# Substitutions in a minibinder directed at Asgard Gar1

The target is Gar1, a protein of the H/ACA RNA-protein complex, from the Asgard group of archaea. The sequence used may cover only one domain. The binding site consists mainly of β-strands and their connecting loops, faced by a strand and a helix of a 72-residue minibinder.

Target sequence: MRRLGNVLHVSTRGSLIIRCEKTPPIGGKVVNKKVEPVGKIIDVFGPVNSPYVAIRAKHSDKIKHDKDEDARRAYLESYIGQVMYLYKK

Starting binder: GELTFLIRSEDLKGKDLRFPVPESVAKRFSDADALRAVVYRVLAAQGSLSERKIERILEDFMEVYEREAESQ

Structure prediction before any mutation:
Amino acid sequence: MRRLGNVLHVSTRGSLIIRCEKTPPIGGKVVNKKVEPVGKIIDVFGPVNSPYVAIRAKHSDKIKHDKDEDARRAYLESYIGQVMYLYKK
Amino acid sequence: GELTFLIRSEDLKGKDLRFPVPESVAKRFSDADALRAVVYRVLAAQGSLSERKIERILEDFMEVYEREAESQ
Repeated sequence: MRRLGNVLHVSTRGSLIIRCEKTPPIGGKVVNKKVEPVGKIIDVFGPVNSPYVAIRAKHSDKIKHDKDEDARRAYLESYIGQVMYLYKK
Repeated sequence: GELTFLIRSEDLKGKDLRFPVPESVAKRFSDADALRAVVYRVLAAQGSLSERKIERILEDFMEVYEREAESQ
């Protein structure tokens, strides 16, 4: 697996934002250092040599009710500072 | 000079949008409104994105630049 970078913040829309040195593929599977699933790459943007990457976390689709908004935010924010990896076969 | 920016999104089916941004515009403290305008024009030119999808991508893009300013 390839190291992508650490989670910098959670976007207003609820994506995990990391900074990468190489452009990863859309739909790439993202894992933590224990190879546990985190989510998938949905957007890449910014300077070509140091782009930012947006990751849709697996639980974000399940936490969309108004009563779950604070729980969804806290869950996503628990990733801040964690290192993300691109899972390759 | 200029910096080359990239946008790649599932809403664009992974298509790469590469576009030049003048360094004076790319610097987040000096001209955030100009950067926003450049990125908006590139996204709008695709013709395949709804305004809602354009705003989604643009919001995440500009939020990154705001946060980088705070980390200085």

All structures and effects on binding described here come from computational prediction, not measurement.

Initially, the binder's first strand and the following loop form backbone hydrogen bonds with target I42, V44, G46 and V48. Its second helix lies across target F45, Y52 and the stretch from H9 to R13. Each step alters the running best, initially the starting binder, and is compared with it. Substitutions carry forward only where stated.

## Step 1: G to F at position 14, R to E at position 56, R to T at position 67

Binder loop residue G14 grazes target I26. In the helix, R56 packs on target R13 and forms a salt bridge with D43, while R67 rests on target H9 near R73.

Following these substitutions, predicted binding is reduced. F14 finds no steady contact, and E56 and T67 keep only their packing. Binder E68 also loses its salt bridge to target R19. The lost bridges may outweigh any relief of repulsion between arginines.

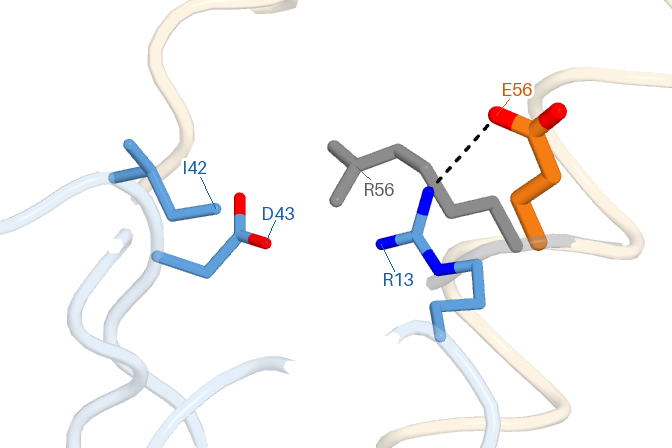
R to E at position 56 near target R13, I42 and D43, with the old side chain gray, the new one orange and target residues blue. Each close-up shows one of several predicted models, with close polar atoms joined by dashes; the text follows the consensus of the predictions, so the two can differ.

## Step 2: F to L at position 5, E to D at position 10, R to E at position 67

Binder F5, in the strand, covers target G46 and P47. E10 packs on target I42, bonds to its backbone and pairs with target R56. Binder R67 rests on target H9.

With these changes, engagement will likely be greatly impaired. L5 retains both partners, but E67 scarcely reaches H9. D10 keeps the backbone bond and touches target I26, yet loses the salt bridge, plausibly because aspartate is one methylene shorter.

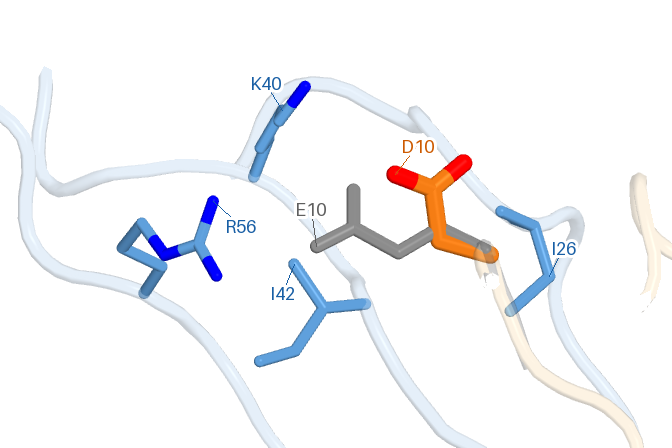
E to D at position 10, with target I26, K40, I42 and R56.

## Step 3: F to N at position 5, E to D at position 59

Binder F5 packs on target G46 and P47, while helix residue E59 only brushes target T12 and R13.

The predicted effect is strongly unfavorable. D59 gains a salt bridge to R13, but N5 has no steady contact and the pose shifts. Binder T4 and L6 lose their hold on target V48 and T23, respectively. A small polar side chain may be unable to anchor this end of the strand.

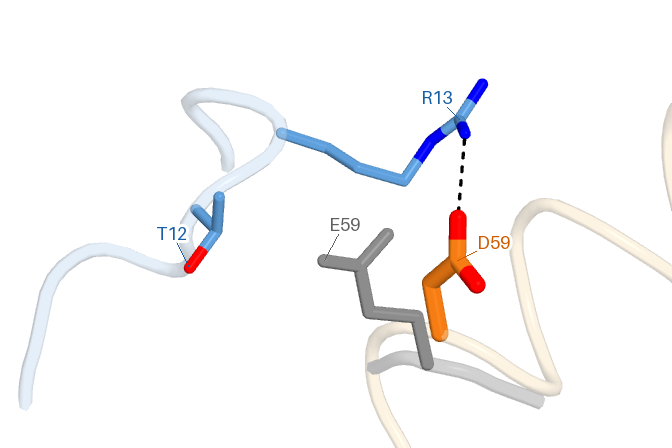
E to D at position 59, with target T12 and R13.

## Step 4: E to L at position 10, E to S at position 63, E to M at position 68

Binder E10 pairs with target R56. In the helix, E63 packs on target S11 and T12 and hydrogen-bonds to T12's side chain and backbone. E68 bonds to target R19 and Y52.

The change hurts modelled binding. L10 packs on target I26 and I42, S63 touches only S11, and M68 hardly meets Y52. The added nonpolar contact apparently cannot replace the bonds of three carboxylates.

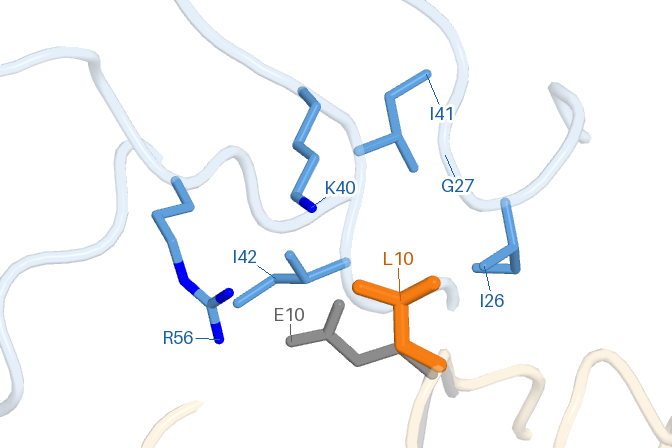
E to L at position 10, with target I26, K40, I42 and R56.

## Step 5: S to G at position 30, V to T at position 64

Binder S30 sits in a loop with no steady target contact. Helix residue V64 packs on target F45 and Y52.

Following these substitutions, predicted binding is enhanced, and both enter the running best. G30 makes no steady contact either. T64 keeps both aromatic partners and adds target H9, although binder E68 loses its bonds to target R19 and Y52. Threonine preserves valine's branched shape while offering a hydroxyl, which may suit this partly polar patch. An indirect contribution from G30 remains possible.

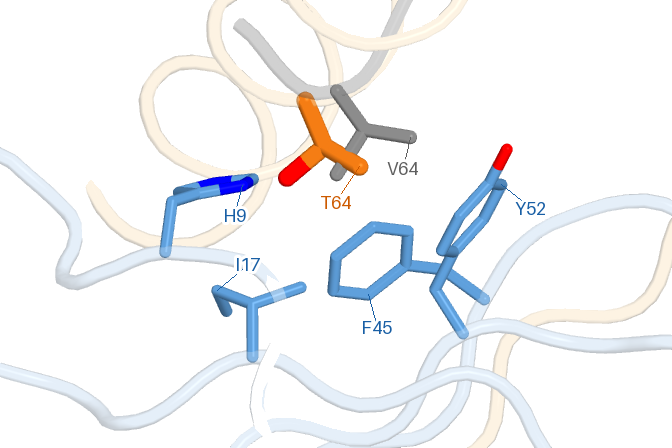
V to T at position 64, with target H9, I17, F45 and Y52.

## Step 6: L to I at position 6, E to I at position 10, E to L at position 63

Binder L6, in the strand, packs on target T23 and V48. E10 pairs with target R56, and E63 bonds to target T12.

If the binder takes on these substitutions, engagement will likely be impaired. I6 keeps leucine's contacts. I10 packs on target I26 and I42, and L63 on target H9 and S11. Both glutamates' side-chain bonds disappear, which probably accounts for the decline.

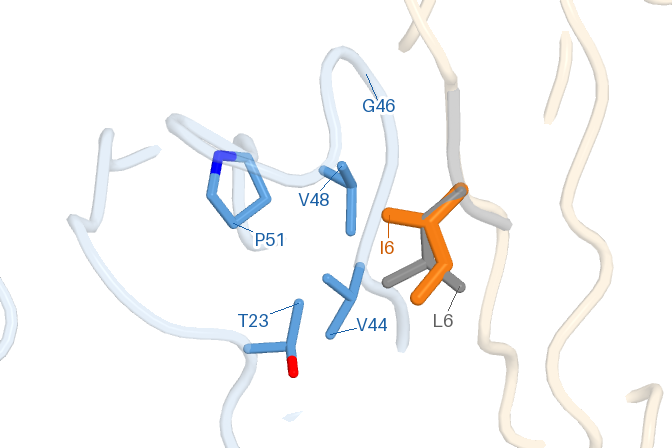
L to I at position 6, with target T23, V44, G46 and V48.

## Step 7: R to K at position 8, E to D at position 10, E to A at position 63

Binder strand residue R8 packs on target I26 and V44 and hydrogen-bonds to the P24 backbone. E10 and E63 engage target R56 and T12, respectively.

The computed effect is markedly unfavorable. K8 keeps the packing and adds target T23, but misses the P24 bond. D10 lacks the salt bridge, and A63 has no steady contact. Losing polar anchors on strand, loop and helix together may explain the large drop.

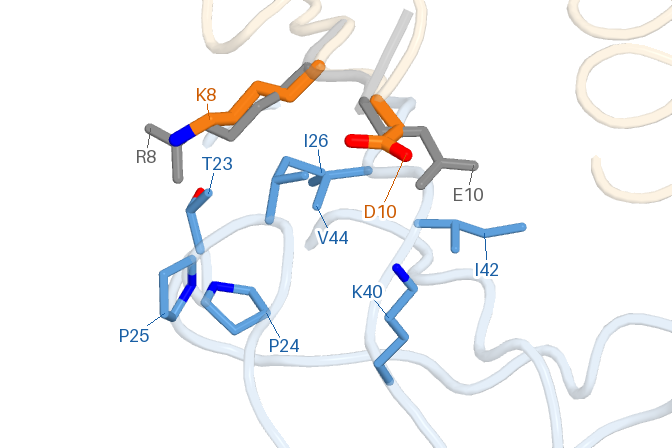
R to K at position 8 and E to D at position 10, with target P24, I26, K40 and I42.

## Step 8: L to K at position 6, E to D at position 68

Binder L6 lies against target T23 and V48. E68 now packs on target L8 and Y52 and hydrogen-bonds to H9.

The change is predicted to hurt binding. K6 bonds to T23 and still touches V48, while D68 bonds to target R19 and Y52. However, binder R8 loses its target P24 bond and V44 packing. A second positive charge on this largely nonpolar surface may unsettle the neighboring arginine.

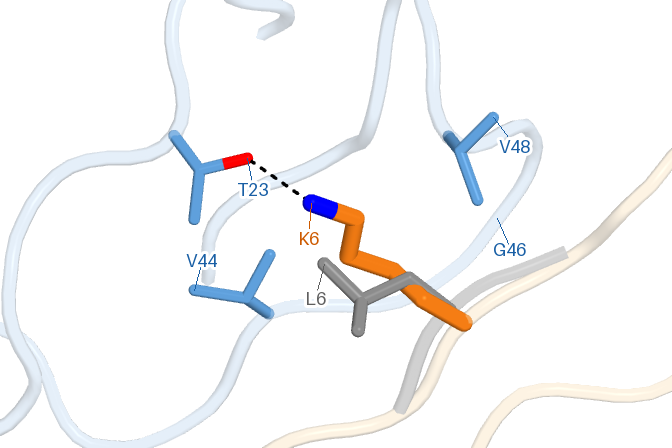
L to K at position 6, with target T23, V44, G46 and V48.

## Step 9: T to S at position 4, S to D at position 9

Both positions lie in the binder strand. T4 packs on target V48 and pairs with its backbone, while S9 hydrogen-bonds to target D43.

Following these substitutions, modelled binding is reduced. S4 preserves threonine's contacts. D9 replaces the hydrogen bond with two closely spaced carboxylates, making repulsion the likelier cause.

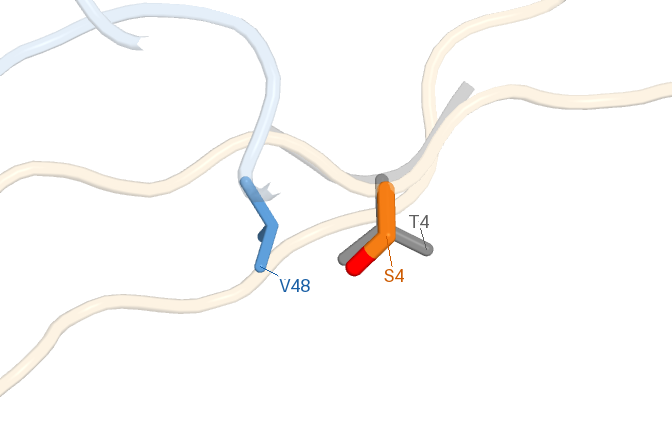
T to S at position 4, with target V48.

## Step 10: F to K at position 5, E to L at position 59, E to D at position 63

Binder F5 covers target G46 and P47, E59 now forms a salt bridge with target R13, and E63 bonds to target T12.

With this combination, engagement will likely be severely impaired. The binder cannot be placed reliably, so no new contacts can be assigned. Disturbing the strand and helix simultaneously is a possible explanation.

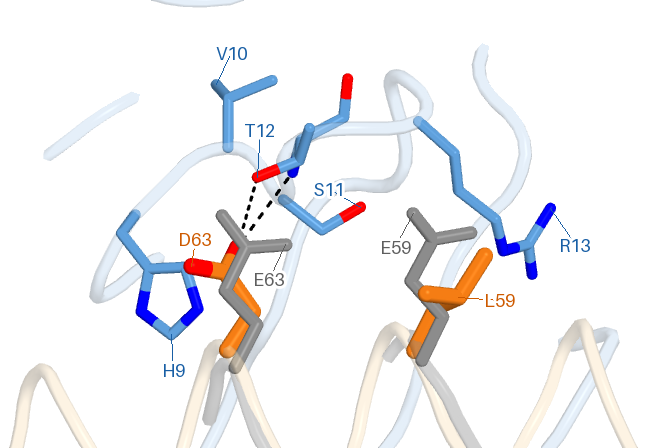
E to D at position 63 and E to L at position 59, with target S11, T12 and R13.

## Step 11: R to K at position 8, E to D at position 10, E to D at position 68

Binder R8 bonds to the target P24 backbone, E10 pairs with target R56, and E68 contacts target L8, H9 and Y52.

The predicted effect is unfavorable. K8 and D10 again lose the P24 bond and the salt bridge, while D68 bonds to target R19 and Y52. The decline is smaller than in step 7, which shares the first two substitutions. This suggests that removing the E63 side chain costs more than shortening E68.

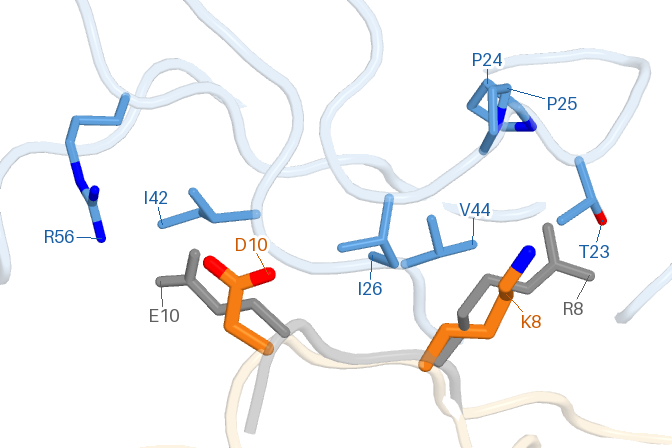
R to K at position 8 and E to D at position 10, with target P24, I26, I42 and R56.

## Step 12: S to I at position 9, R to Y at position 56

Binder S9 hydrogen-bonds to target D43, and binder R56 packs against the like-charged target R13.

The change greatly hurts computed binding. Y56 keeps its packing and gains a hydrogen bond to R13, whereas I9 presses on D43 without bonding. Covering a carboxylate with hydrocarbon is probably costly, although the tyrosine may contribute too.

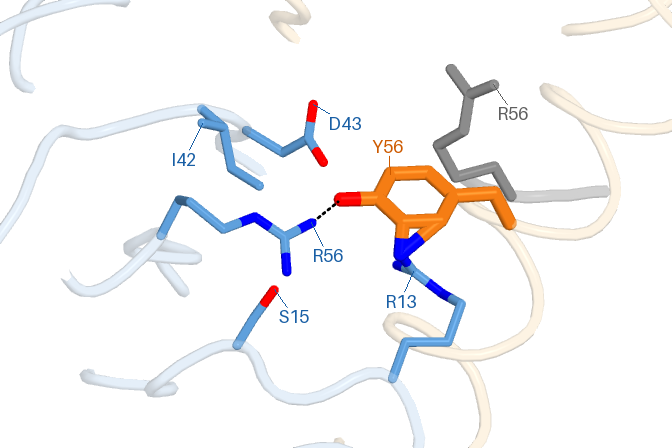
R to Y at position 56, with target R13, S15 and D43.

## Step 13: L to E at position 3, L to F at position 6, D to E at position 16

Binder L3, in the strand, and D16, in a loop, have no steady target contacts. L6 packs on target T23 and V48 and bonds to the G46 backbone.

Following these substitutions, predicted binding is enhanced, and all three join the running best. E3 merely grazes target P47, and E16 has no steady partner. F6 leaves T23 but keeps the backbone bond and spreads over target V44 through V48 and P51. Binder E10, D60 and T64 also gain contacts with target K40, S15 and I17, respectively. The ring's broad nonpolar packing is a plausible source of the gain, though it is not tested alone.

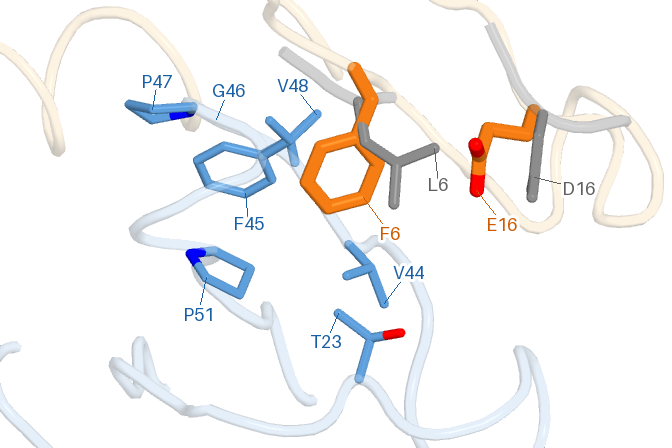
L to F at position 6 and D to E at position 16, with target V44, F45, G46, P47, V48 and P51.

## Step 14: E to M at position 3, F to M at position 5, D to S at position 60

Binder E3 brushes target P47, and F5 covers target G46 and P47. Helix residue D60 hydrogen-bonds to target S11 and S15, close to D43.

If the binder takes on these substitutions, engagement will likely be impaired. M3 packs on P47, M5 retains phenylalanine's partners, and S60 touches target F45 but loses both hydrogen bonds. Those bonds, or the flat ring at position 5, may be worth more than the repulsion relieved.

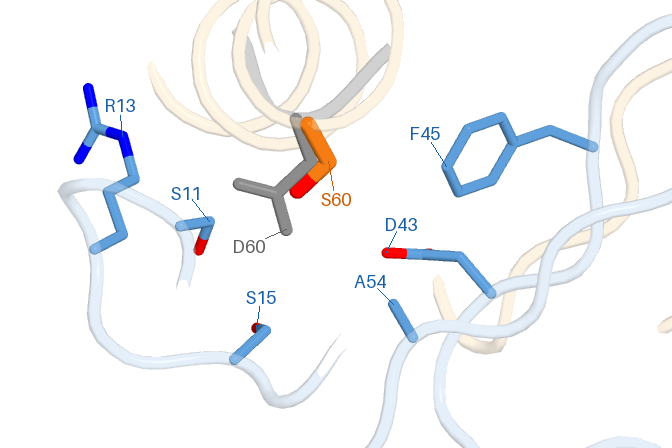
D to S at position 60, with target S11, S15, D43 and F45.

## Step 15: F to Y at position 61, R to Q at position 67

In the binder helix, F61 packs on target F45 and G46, and R67 on target H9 near R73.

The modelled effect is unfavorable. Y61 keeps its packing and adds a hydrogen bond to the G46 backbone, while Q67 still touches H9 and removes a like-charge pairing. The contacts do not explain this result.

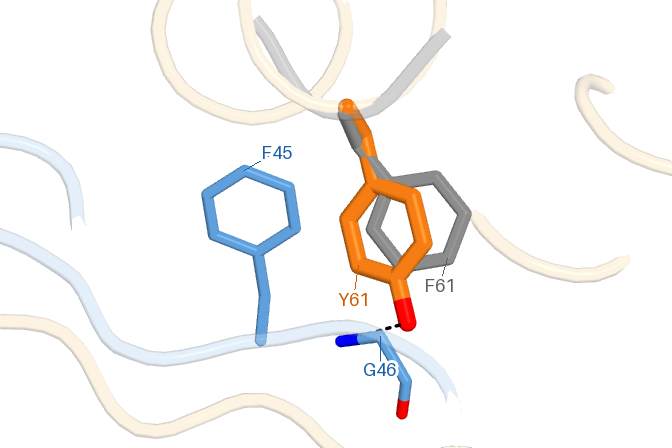
F to Y at position 61, with target F45 and G46.

## Step 16: E to M at position 55, R to E at position 56, E to F at position 63

Along the binder helix, E55 grazes target R13, R56 packs on it, and E63 bonds to target T12.

The change is predicted to hurt binding substantially. M55 makes no steady contact. Binder E56 and D60 gain salt bridges to R13, while E59 loses its own. F63 packs on target H9, V10 and S11 but abandons T12, again suggesting that packing cannot replace those hydrogen bonds.

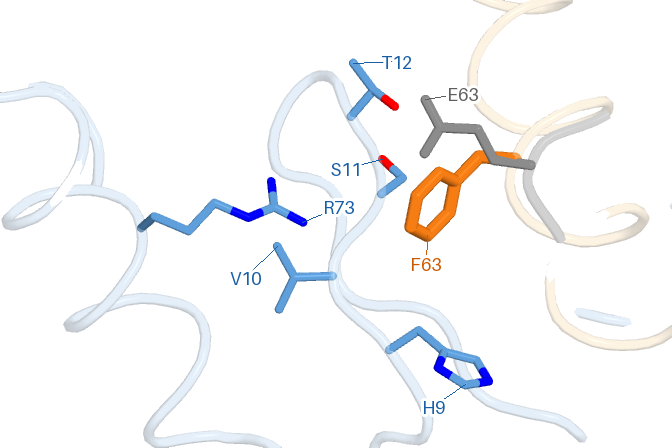
E to F at position 63, with target H9, V10, S11 and T12.

## Step 17: F to A at position 5, R to S at position 67

Binder F5 rests on target G46 and P47, and R67 on target H9.

Following these substitutions, predicted binding is sharply reduced. A5 and S67 only skim those partners. Both are probably too short to maintain packing at their ends of the interface.

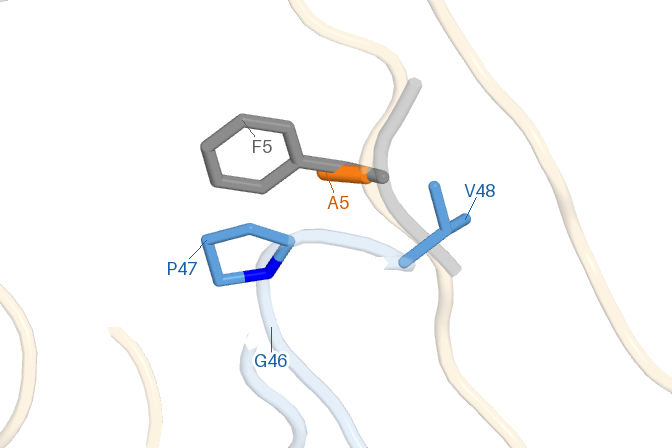
F to A at position 5, with target G46, P47 and V48.

## Step 18: E to F at position 10, E to D at position 55

Binder E10 now forms salt bridges with both target K40 and R56, while E55 lightly touches target R13.

With these changes, engagement will likely be impaired. D55 remains peripheral. F10 keeps the backbone bond and packs on target I26 and I42, but the loss of both salt bridges probably dominates.

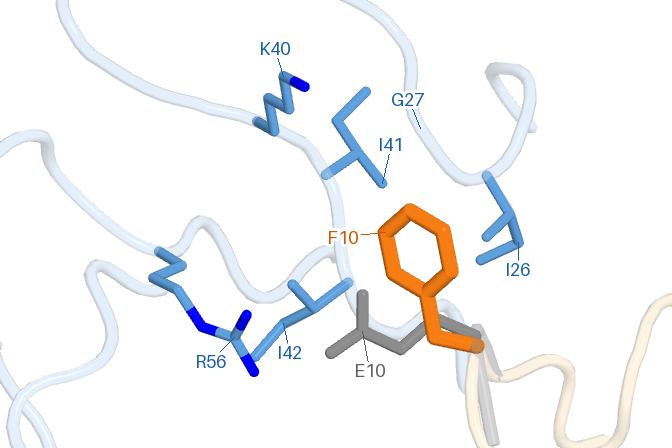
E to F at position 10, with target I26, K40, I42 and R56.

## The resulting design

The best design overall comes from step 13. It carries L to E at position 3, L to F at position 6, D to E at position 16, S to G at position 30 and V to T at position 64. Its interface is modelled confidently, and its predicted binding is far better than the starting binder's.

Final binder: GEETFFIRSEDLKGKELRFPVPESVAKRFGDADALRAVVYRVLAAQGSLSERKIERILEDFMETYEREAESQ

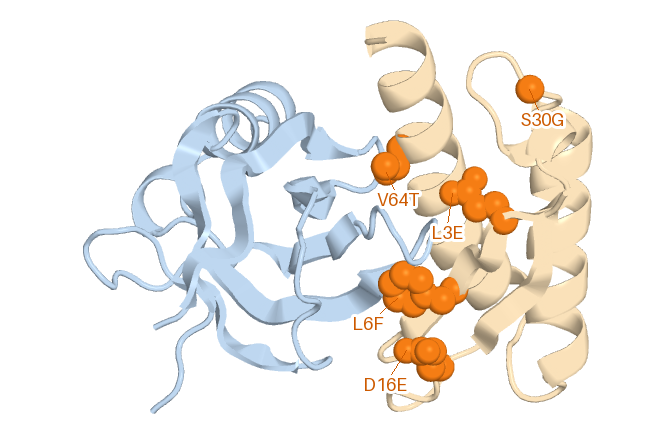
The whole final complex, with the target pale blue, the binder pale orange and side chains that differ from the start as orange spheres.

## What the target wants from a binder

Because every step combines substitutions, preferences at single positions are inferences. The predictions favor a strand paired with the target backbone between I42 and V48, with phenylalanines at binder positions 5 and 6 covering the G46–P47 loop. They also favor arginine at 8 to reach the target P24 backbone, a small hydrogen-bond donor at 9 facing target D43, and glutamate at 10 to reach target K40 and R56.

On the helix, they favor F61 and T64 against target F45, with carboxylates at 59, 60 and 63 for target R13, S11/S15 and T12, respectively. Arginines at binder positions 56 and 67 are best retained despite nearby positive charges, since no combination replacing either improves the prediction.

The predictions argue against small or polar residues at binder position 5, lysine at 6 or 8, and acidic or bulky nonpolar residues at 9. They most consistently disfavor shortening the glutamates at 10 and 63 or exchanging them for hydrophobic side chains.